# Reading a nanobody interface on a FlgN family protein

A lone valine sits among charged side chains, leucines and isoleucines on one helical face of a FlgN family protein from Thermoanaerobacteraceae. That face is the site for a designed nanobody. All structures and binding effects described here are computed, and none has been measured.

Target sequence: MANSQKLVDVLRGETEIYKVLLDLAIKKTDIIIAGKIKELDEIVQIEKQLIKKLMELEEQREDILEKIDIEGKMTITDLIESISSEEAENLKDIKYNLTNILKELEERNKLNAALIEQALEYVNYSIQTISSALESDDGVYGNNGNIKKYTSLIDKKA

Starting nanobody: EVQLLESGGGLVQPGGSLRLSCAASGRTFSIQAMGWFRQAPGKGREFVATILVRIDFIYYGDSVKGRFTISRDNSKNTAYLQMNSLRAEDTAVYYCAAAVGGPGTMTKPESYDYWGQGTQVTVSS

Predicted complex (target, then binder):
């Protein structure tokens, strides 16, 4: 009874943290597209602190589940079948909400990761284009290594 | 609707301390975040600190981390900003803000739905 309510409270806390993480992930998409690197770094720092708090709640949840199921093999679904109808209904609502939020968060994180990879490819292409233009303007031909090209151009022009 | 009233501003010497208060009234149970922003003359609003009330998550701006402490008293619907080791660059009008929706980008003014009128803090040697 008391352990079941403590579990509900912890899961509600985790749900609230995931809601904030989802909202941040949605805002991150626009920031990545706009190339606002300082704002992206700020969001990442907030996410790190939220994830730390989430891990603390996850540890509390695992401790509570150990008191209910010594072998630690019980799922939330198993617990719902074994407790009162009121507590079971609360856990069912939490499970539904968490599942939906986690799905949305996963999809958004995949999108954001793909957008970051695209942005990095564009930056790498731009660096190589500039390096090649500097070599052509100077009349100097170097090897294909980016670091070697930059160093050679700087030394010869200096 | 939520109303916010700041208090505690004033004149203080460098190295001194002040404690700001922000009392919320109205539909206060709907508040999900309370935060502080500040605005120096000729500048935009700078994020200072916020607390997400439902999970007691606190986040500070880089310029005040380690010197300022945000807290709240749920029984009074009041947020506090304890400001220690004050510097001249802390001189600004300090605004309390509250969000009733998700405060995702909690460091941005547009994430907050309600604002106080502001209280002046002046740090002068």
């Amino acid at each position: 009874m008391a352990n079941s309510q403590k579990l509900v409270d912890v899961l509600r806390g985790e749900t609230e943290i995931y809601k904030v993480l989802l909202d941040l992930a949605i805002k991150k998409t626009d920031i990545i597209i706009a190339g606002k690197i300082k704002e992206l770094d700020e969001i990442v720092q907030i996410e790190k602190q939220l994830i730390k708090k989430l891990m603390e709640l996850e540890e509390q949840r695992e401790d509570i589940l150990e008191k209910i199921d010594i072998e630690g093999k019980m799922t939330i679904t198993d617990l719902i079948e074994s407790i009162s109808s009121e507590e079971a209904e609360n856990l069912k609502d939490i499970k539904y909400n968490l599942t939906n939020i986690l799905k949305e968060l996963e999809e958004r994180n995949k999108l954001n990761a793909a957008l970051i990879e695209q942005a990095l490819e564009y930056v790498n292409y731009s660096i190589q284009t500039i390096s090649s233009a500097l070599e052509s303007d100077d009349g100097v031909y170097g090897n294909n290594g980016n670091i070697k090209k930059y160093t050679s151009l700087i030394d010869k022009k200096a | 609707e939520v109303q916010l009233l700041e208090s505690g501003g004033g004149l203080v010497q460098p190295g001194g301390s002040l404690r700001l208060s922000c009392a919320a009234s109205g539909r206060t149970f709907s508040i999900q975040a309370m935060g502080w922003f500040r605005q120096a003359p000729g500048k935009g609003r700078e994020f200072v600190a916020t607390i997400l009330v439902r999970i007691d998550f606190i986040y500070y701006g880089d310029s005040v981390k380690g010197r300022f402490t945000i807290s709240r008293d749920n029984s009074k619907n009041t947020a506090y900003l304890q400001m220690n080791s004050l510097r001249a660059e802390d001189t600004a009008v300090y605004y309390c803000a509250a969000a009733v929706g998700g405060p995702g980008t909690m460091t941005k003014p547009e994430s907050y739905d309600y604002w106080g009128q502001g209280t002046q803090v002046t740090v002068s040697s």

Numbering runs sequentially along each chain, without an antibody scheme. Each variant is compared with the parent, the best design up to that point. Substitutions are always in the binder, mostly in its three binding loops, CDR1 to CDR3.

## F57L

F57 in CDR2 rests against target Q49, L50 and K53. Can a smaller hydrophobic side chain do the same job?

Prediction: The substitution is expected to reduce affinity. The nanobody adopts a different pose, with L57 against target D23, L24 and K27. The aromatic ring may help hold the original placement. The starting design remains the parent.

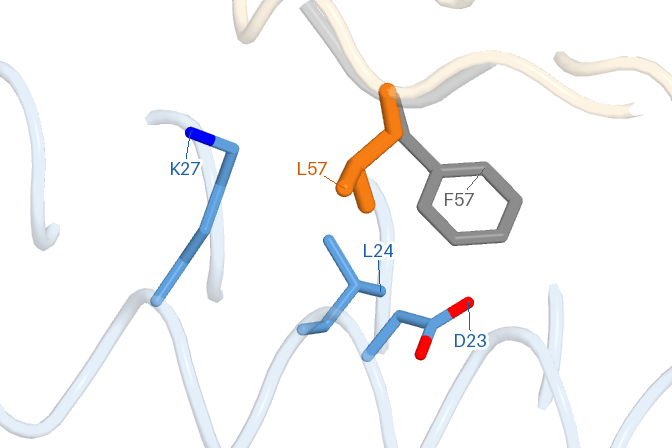
F57L near target D23, L24 and K27, with the old side chain gray, the new one orange and target residues blue. Here and below, any dashes link polar atoms that lie close in one sampled model; only those that persist from model to model count as bonds in the text.

## L52K, F57P, G104S and T107S

L52 contacts target V20, and F57 covers Q49, L50 and K53. In CDR3, the G104 backbone hydrogen-bonds to target D23, while T107 both touches and hydrogen-bonds to E42. What happens when all four change?

Prediction: The set is predicted to be severely damaging and is dropped. No reliable pose emerges. A charge beside valine and a proline replacing the ring are plausible liabilities, but their effects cannot be separated.

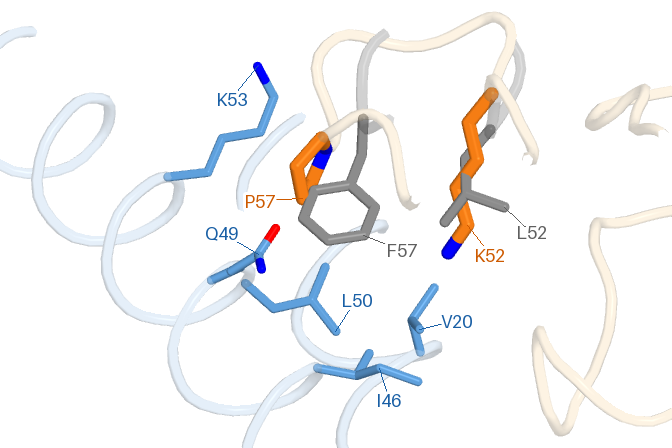
L52K and F57P overlaid with target V20, I46, Q49, L50 and K53.

## G102L and G104D

G102 only grazes target D23, to which the G104 backbone hydrogen-bonds. How does CDR3 fare with side chains in place of these glycines?

Prediction: The pair is expected to enhance affinity, and this variant becomes the parent. L102 lies against target V20, D23, L24 and K27, and D104 forms a salt bridge with K27. Binder I55 gains V20, and T105 and M106 engage E42, while L52 loses its packing on V20 and both I55 and F57 lose contacts with K53.

The two substitutions seem complementary, since lysine offers a hydrocarbon stem for leucine and a charged tip for aspartate. Their separate shares are unknown.

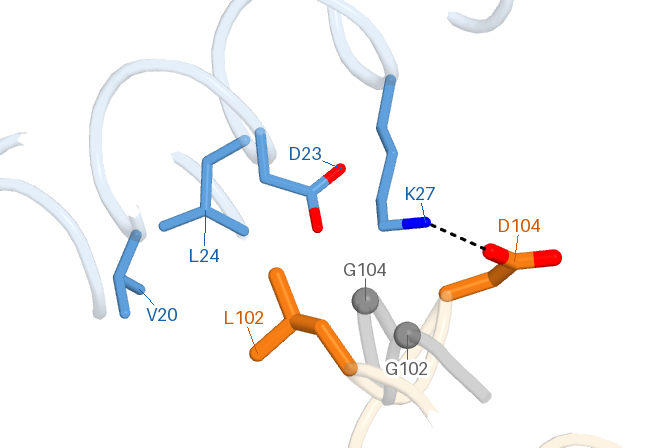
G102L and G104D with target V20, D23, L24 and K27.

## Q32Y

Q32 in CDR1 makes no consistent contact with the target. Does a tyrosine here make a difference?

Prediction: Tyrosine is predicted to be advantageous and is carried forward. Y32 hydrogen-bonds to target D23, probably because the long, rigid side chain brings its hydroxyl within reach of the carboxylate. Binder Y59 gains contact with E42, while L102 leaves V20 and T105 leaves E42.

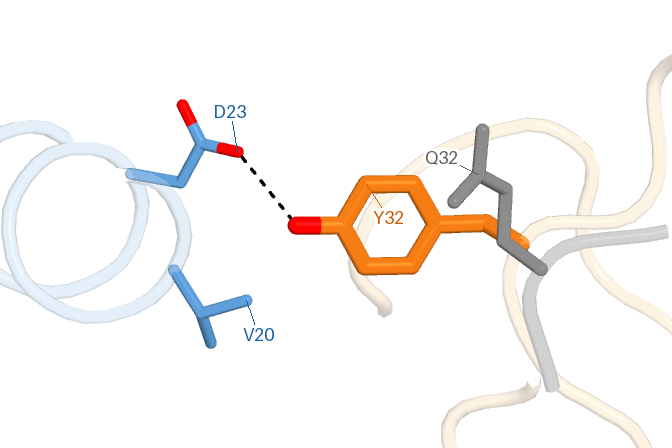
Q32Y with target V20 and D23.

## Y32Q and M106G

Y32 hydrogen-bonds to target D23. M106 leans on I46 and hydrogen-bonds through its backbone to E42. What follows from glutamine and glycine at these positions?

Prediction: Affinity is expected to fall sharply, so the parent stays. The complex has no trustworthy pose. The previous parent docked with Q32 and differs from this variant only at 106, which points to M106G. Glycine removes the cover for I46 and may loosen the loop.

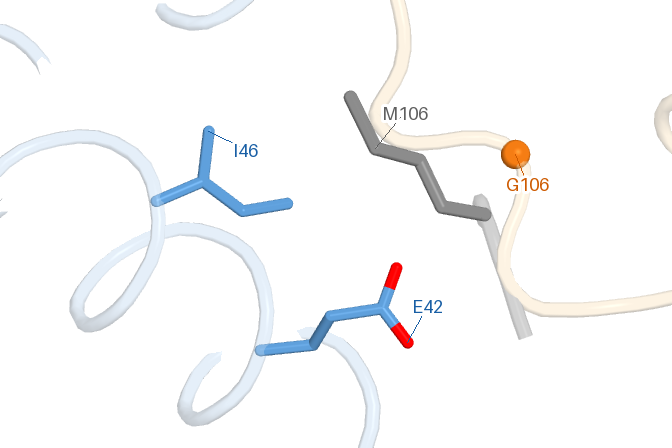
M106G overlaid with target E42 and I46.

## G101Y

G101 in CDR3 has no lasting target contact. What does an aromatic ring do here?

Prediction: The substitution is predicted to be tolerated, leaving affinity about the same. Y101 also finds no regular partner, so the added bulk apparently lies outside the interface. The parent keeps glycine.

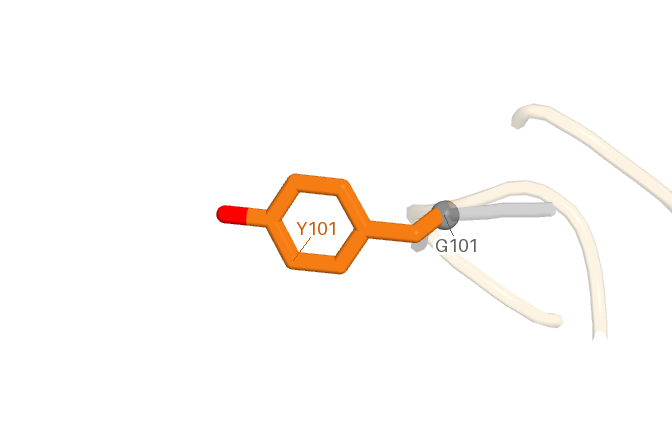
G101Y, with no target residue close enough to be drawn.

## L52F

L52 in CDR2 now only brushes target V20. How does a larger hydrophobic residue compare?

Prediction: Phenylalanine is expected to reduce affinity and is not kept. F52 does pack against V20, and binder D56 gains a salt bridge and a backbone hydrogen bond with K53. However, T107 loses its hydrogen bond and packing with E42. The ring may shift the binder, trading a more useful contact for these new ones.

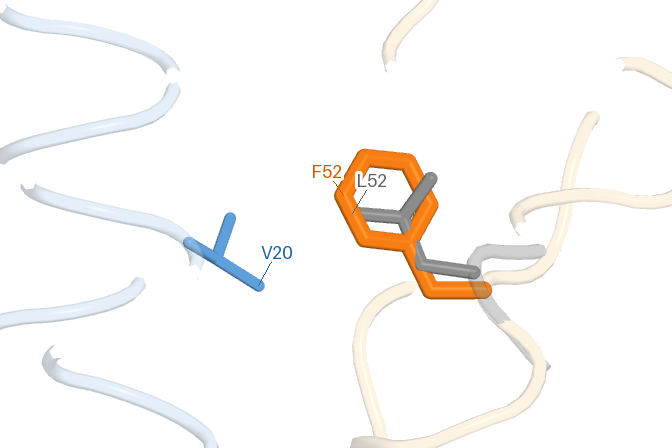
L52F beside target V20.

## F57S

In the current parent, F57 lies across target I46, Q49 and L50. Can a small polar residue take its place?

Prediction: Serine is predicted to be severely damaging, and F57 stays. S57 barely reaches Q49, L50 and K53, and binder Y59 and T107 both lose E42. Together with F57L, this suggests that the patch needs a broad hydrophobic surface, which also steadies neighboring contacts.

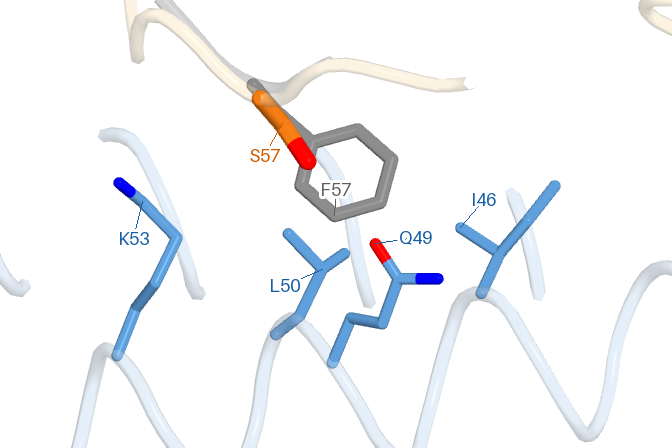
F57S with target I46, Q49, L50 and K53.

## Y59W and M106R

Y59 contacts target E42, I46 and Q49. M106 shares I46 and bonds to E42 through its backbone. How do tryptophan and arginine suit this region?

Prediction: A large loss of affinity is expected, and the parent is unchanged. No dependable pose is found. Arginine might pair with E42, but it would also bring charge to hydrophobic I46, and tryptophan may crowd the same spot. Either could be responsible.

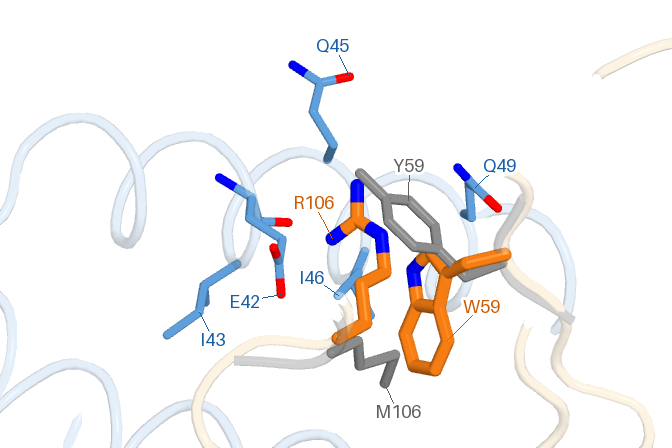
Y59W and M106R overlaid with target E42, I43, Q45, I46 and Q49.

## Y59P and K108R

Y59 sits against target E42, I46 and Q49, and K108 forms a salt bridge with E39. What is the effect of proline at one and arginine at the other?

Prediction: This pair is predicted to be highly damaging and is set aside. R108 preserves the salt bridge, whereas P59 has no stable target contact. Proline is therefore the likelier cause, as it removes the ring and may distort the backbone.

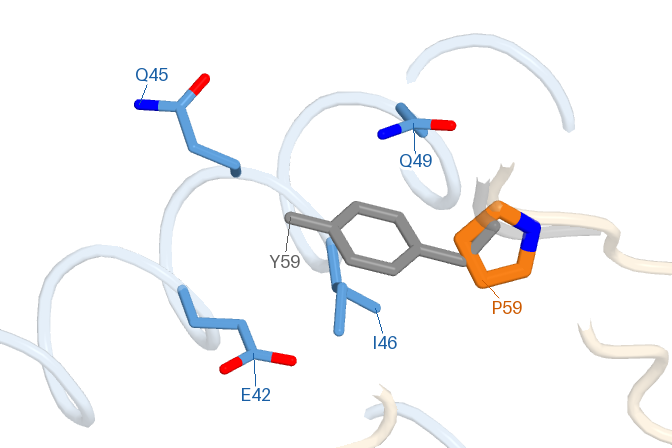
Y59P with target E42, Q45, I46 and Q49.

## D56Y and L102A

D56 is only just in touch with target K53. L102 lies against D23, L24 and K27, with a backbone hydrogen bond to K27. What results from enlarging one and shrinking the other?

Prediction: The variant is expected to reduce affinity greatly, so the parent stands. Y56 remains marginal at K53. A102 keeps only D23, and although binder T105 regains E42, the lost cover over L24 and K27 probably matters more.

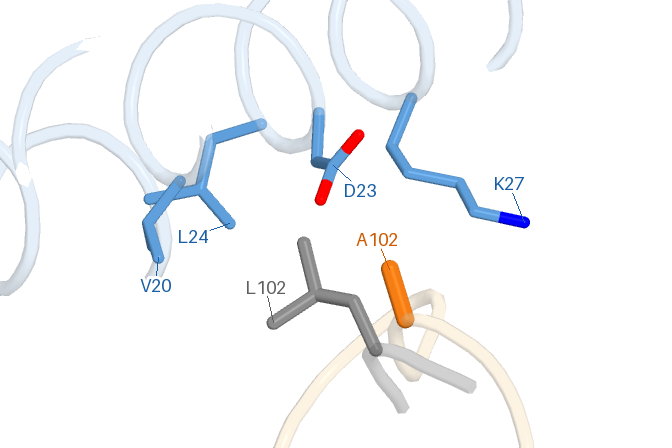
L102A with target V20, D23, L24 and K27.

## M106I

M106 contacts target I46 with its side chain and E42 with its backbone. Does a branched side chain change things?

Prediction: Isoleucine is predicted to be tolerated, with no clear gain, and the parent retains methionine. I106 keeps both interactions, though binder Y59 slips off E42. Hydrophobic character appears to count for more here than exact shape.

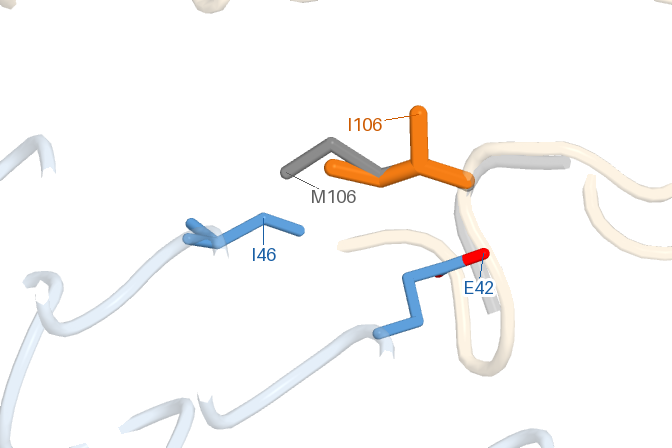
M106I with target E42 and I46.

## V100L, L102G, D104G and T105S

V100 has no steady partner. L102 contacts target D23, L24 and K27, D104 pairs with K27, and T105 touches E39. How does this reworked CDR3 behave?

Prediction: The combination is predicted to be severely damaging and is discarded. Its pose is unresolved. Losing both side chains around K27 is a likely contributor, though the starting design docked with these glycines, so the other differences may matter too.

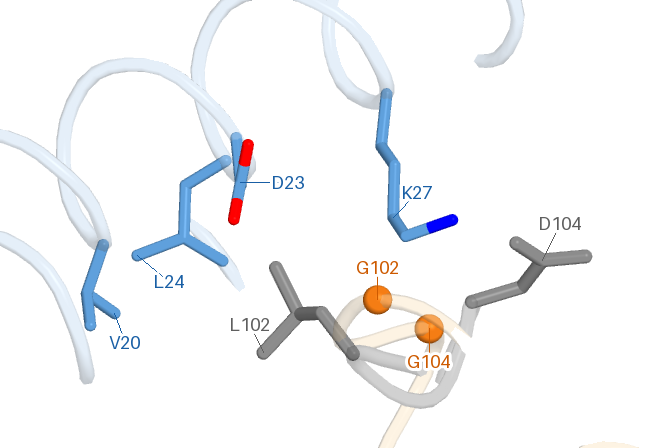
L102G and D104G overlaid with target V20, D23, L24 and K27.

## Y32W and P103W

Y32 hydrogen-bonds to target D23, and P103 lightly touches K27. What do two tryptophans bring?

Prediction: They are expected to reduce affinity steeply, and neither is kept. No convincing pose results. One substitution removes the tyrosine hydroxyl, and the other replaces a proline that may shape the loop between L102 and D104. The two effects remain entangled.

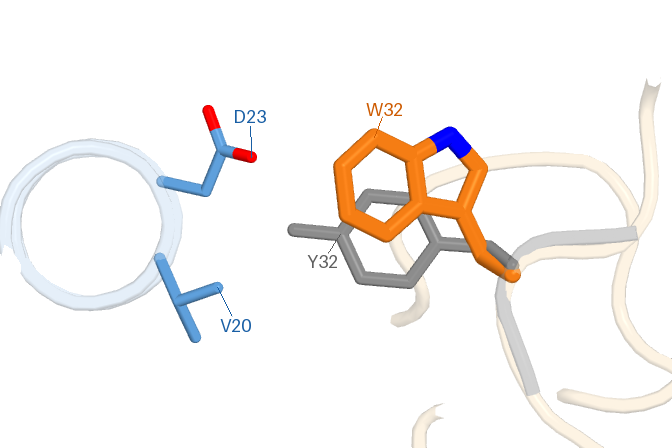
Y32W overlaid with target V20 and D23.

## F29S, I58T, T105S and M106V

F29 makes no regular target contact, and I58 grazes Q49. T105 touches target E39, while M106 engages E42 and I46. What happens with four smaller side chains?

Prediction: The set is expected to enhance affinity, and all four substitutions enter the parent. S105 hydrogen-bonds to E42. V106 keeps the backbone bond to E42 and packs against both E42 and I46. S29 stays off the interface, and T58 still only grazes Q49. A closer fit around E42 is a reasonable explanation, but no single substitution can be credited.

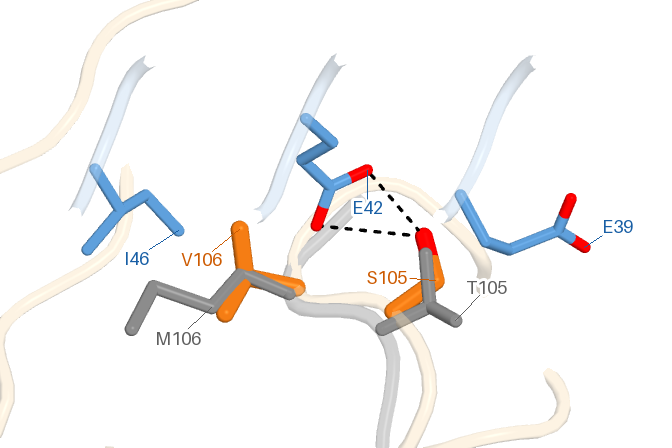
T105S and M106V with target E39, E42 and I46.

## D56Q, Y59H, D104M and K108R

D56 now has no consistent contact, and Y59 rests on target E42 and I46. D104 and K108 form salt bridges with K27 and E39, respectively. How does the interface respond to these four substitutions?

Prediction: The variant is predicted to be damaging, and the parent is retained. The nanobody moves to another surface. M104 lies among target L7, I76, I80 and L91, while R108 touches I76 and hydrogen-bonds to the L65 backbone. H59 skims E58 and E62, and Q56 has no steady partner. Exchanging aspartate for methionine may favor this hydrophobic patch, though that substitution is not isolated.

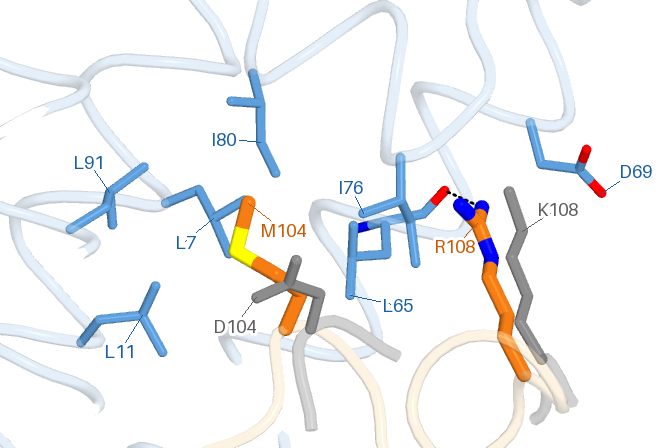
D104M and K108R with target L7, L11, L65, D69, I76, I80 and L91.

## The resulting design

The best design carries F29S, Q32Y, I58T, G102L, G104D, T105S and M106V. It has a confidently modelled interface and is expected to bind far more strongly than the starting nanobody.

Final sequence: EVQLLESGGGLVQPGGSLRLSCAASGRTSSIYAMGWFRQAPGKGREFVATILVRIDFTYYGDSVKGRFTISRDNSKNTAYLQMNSLRAEDTAVYYCAAAVGLPDSVTKPESYDYWGQGTQVTVSS

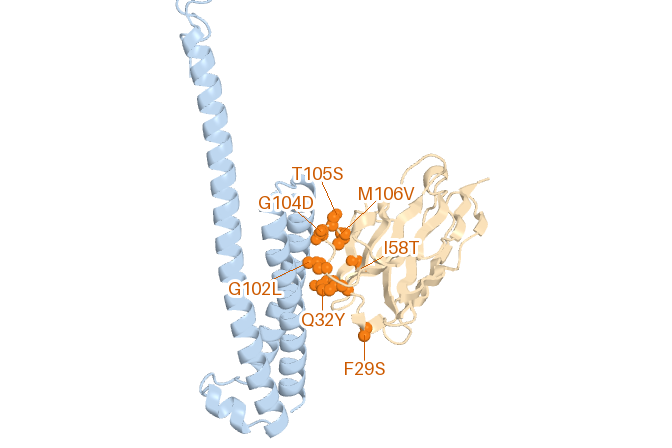
The final complex, with the target pale blue, the binder pale orange and side chains that differ from the start as orange spheres.

## What this target wants

The predictions favor hydrophobic cover bordered by matched polar partners. Binder F57 spans target I46, Q49 and L50, with aromatic Y59 beside it on E42 and I46. Position 106 suits a nonpolar residue such as valine, methionine or isoleucine. L102 covers target L24 and the stem of K27, and I55, never varied, covers E16, I17 and V20.

Around these contacts, the models favor an acid at binder 104 for target K27, tyrosine at 32 for D23, and small hydroxyl side chains at 105 and 107 for E42. Binder K108 pairs with target E39, and the unvaried R54 pairs with E16, although it also lies near the like-charged K19.

The predictions argue against shrinking 57, enlarging 52 to phenylalanine, or placing glycine at 106. Less certainly, because the evidence comes from combined substitutions, they disfavor replacing Y59, trimming L102, removing the charge at 104, putting arginine at 106, or introducing tryptophan at 32 and 103.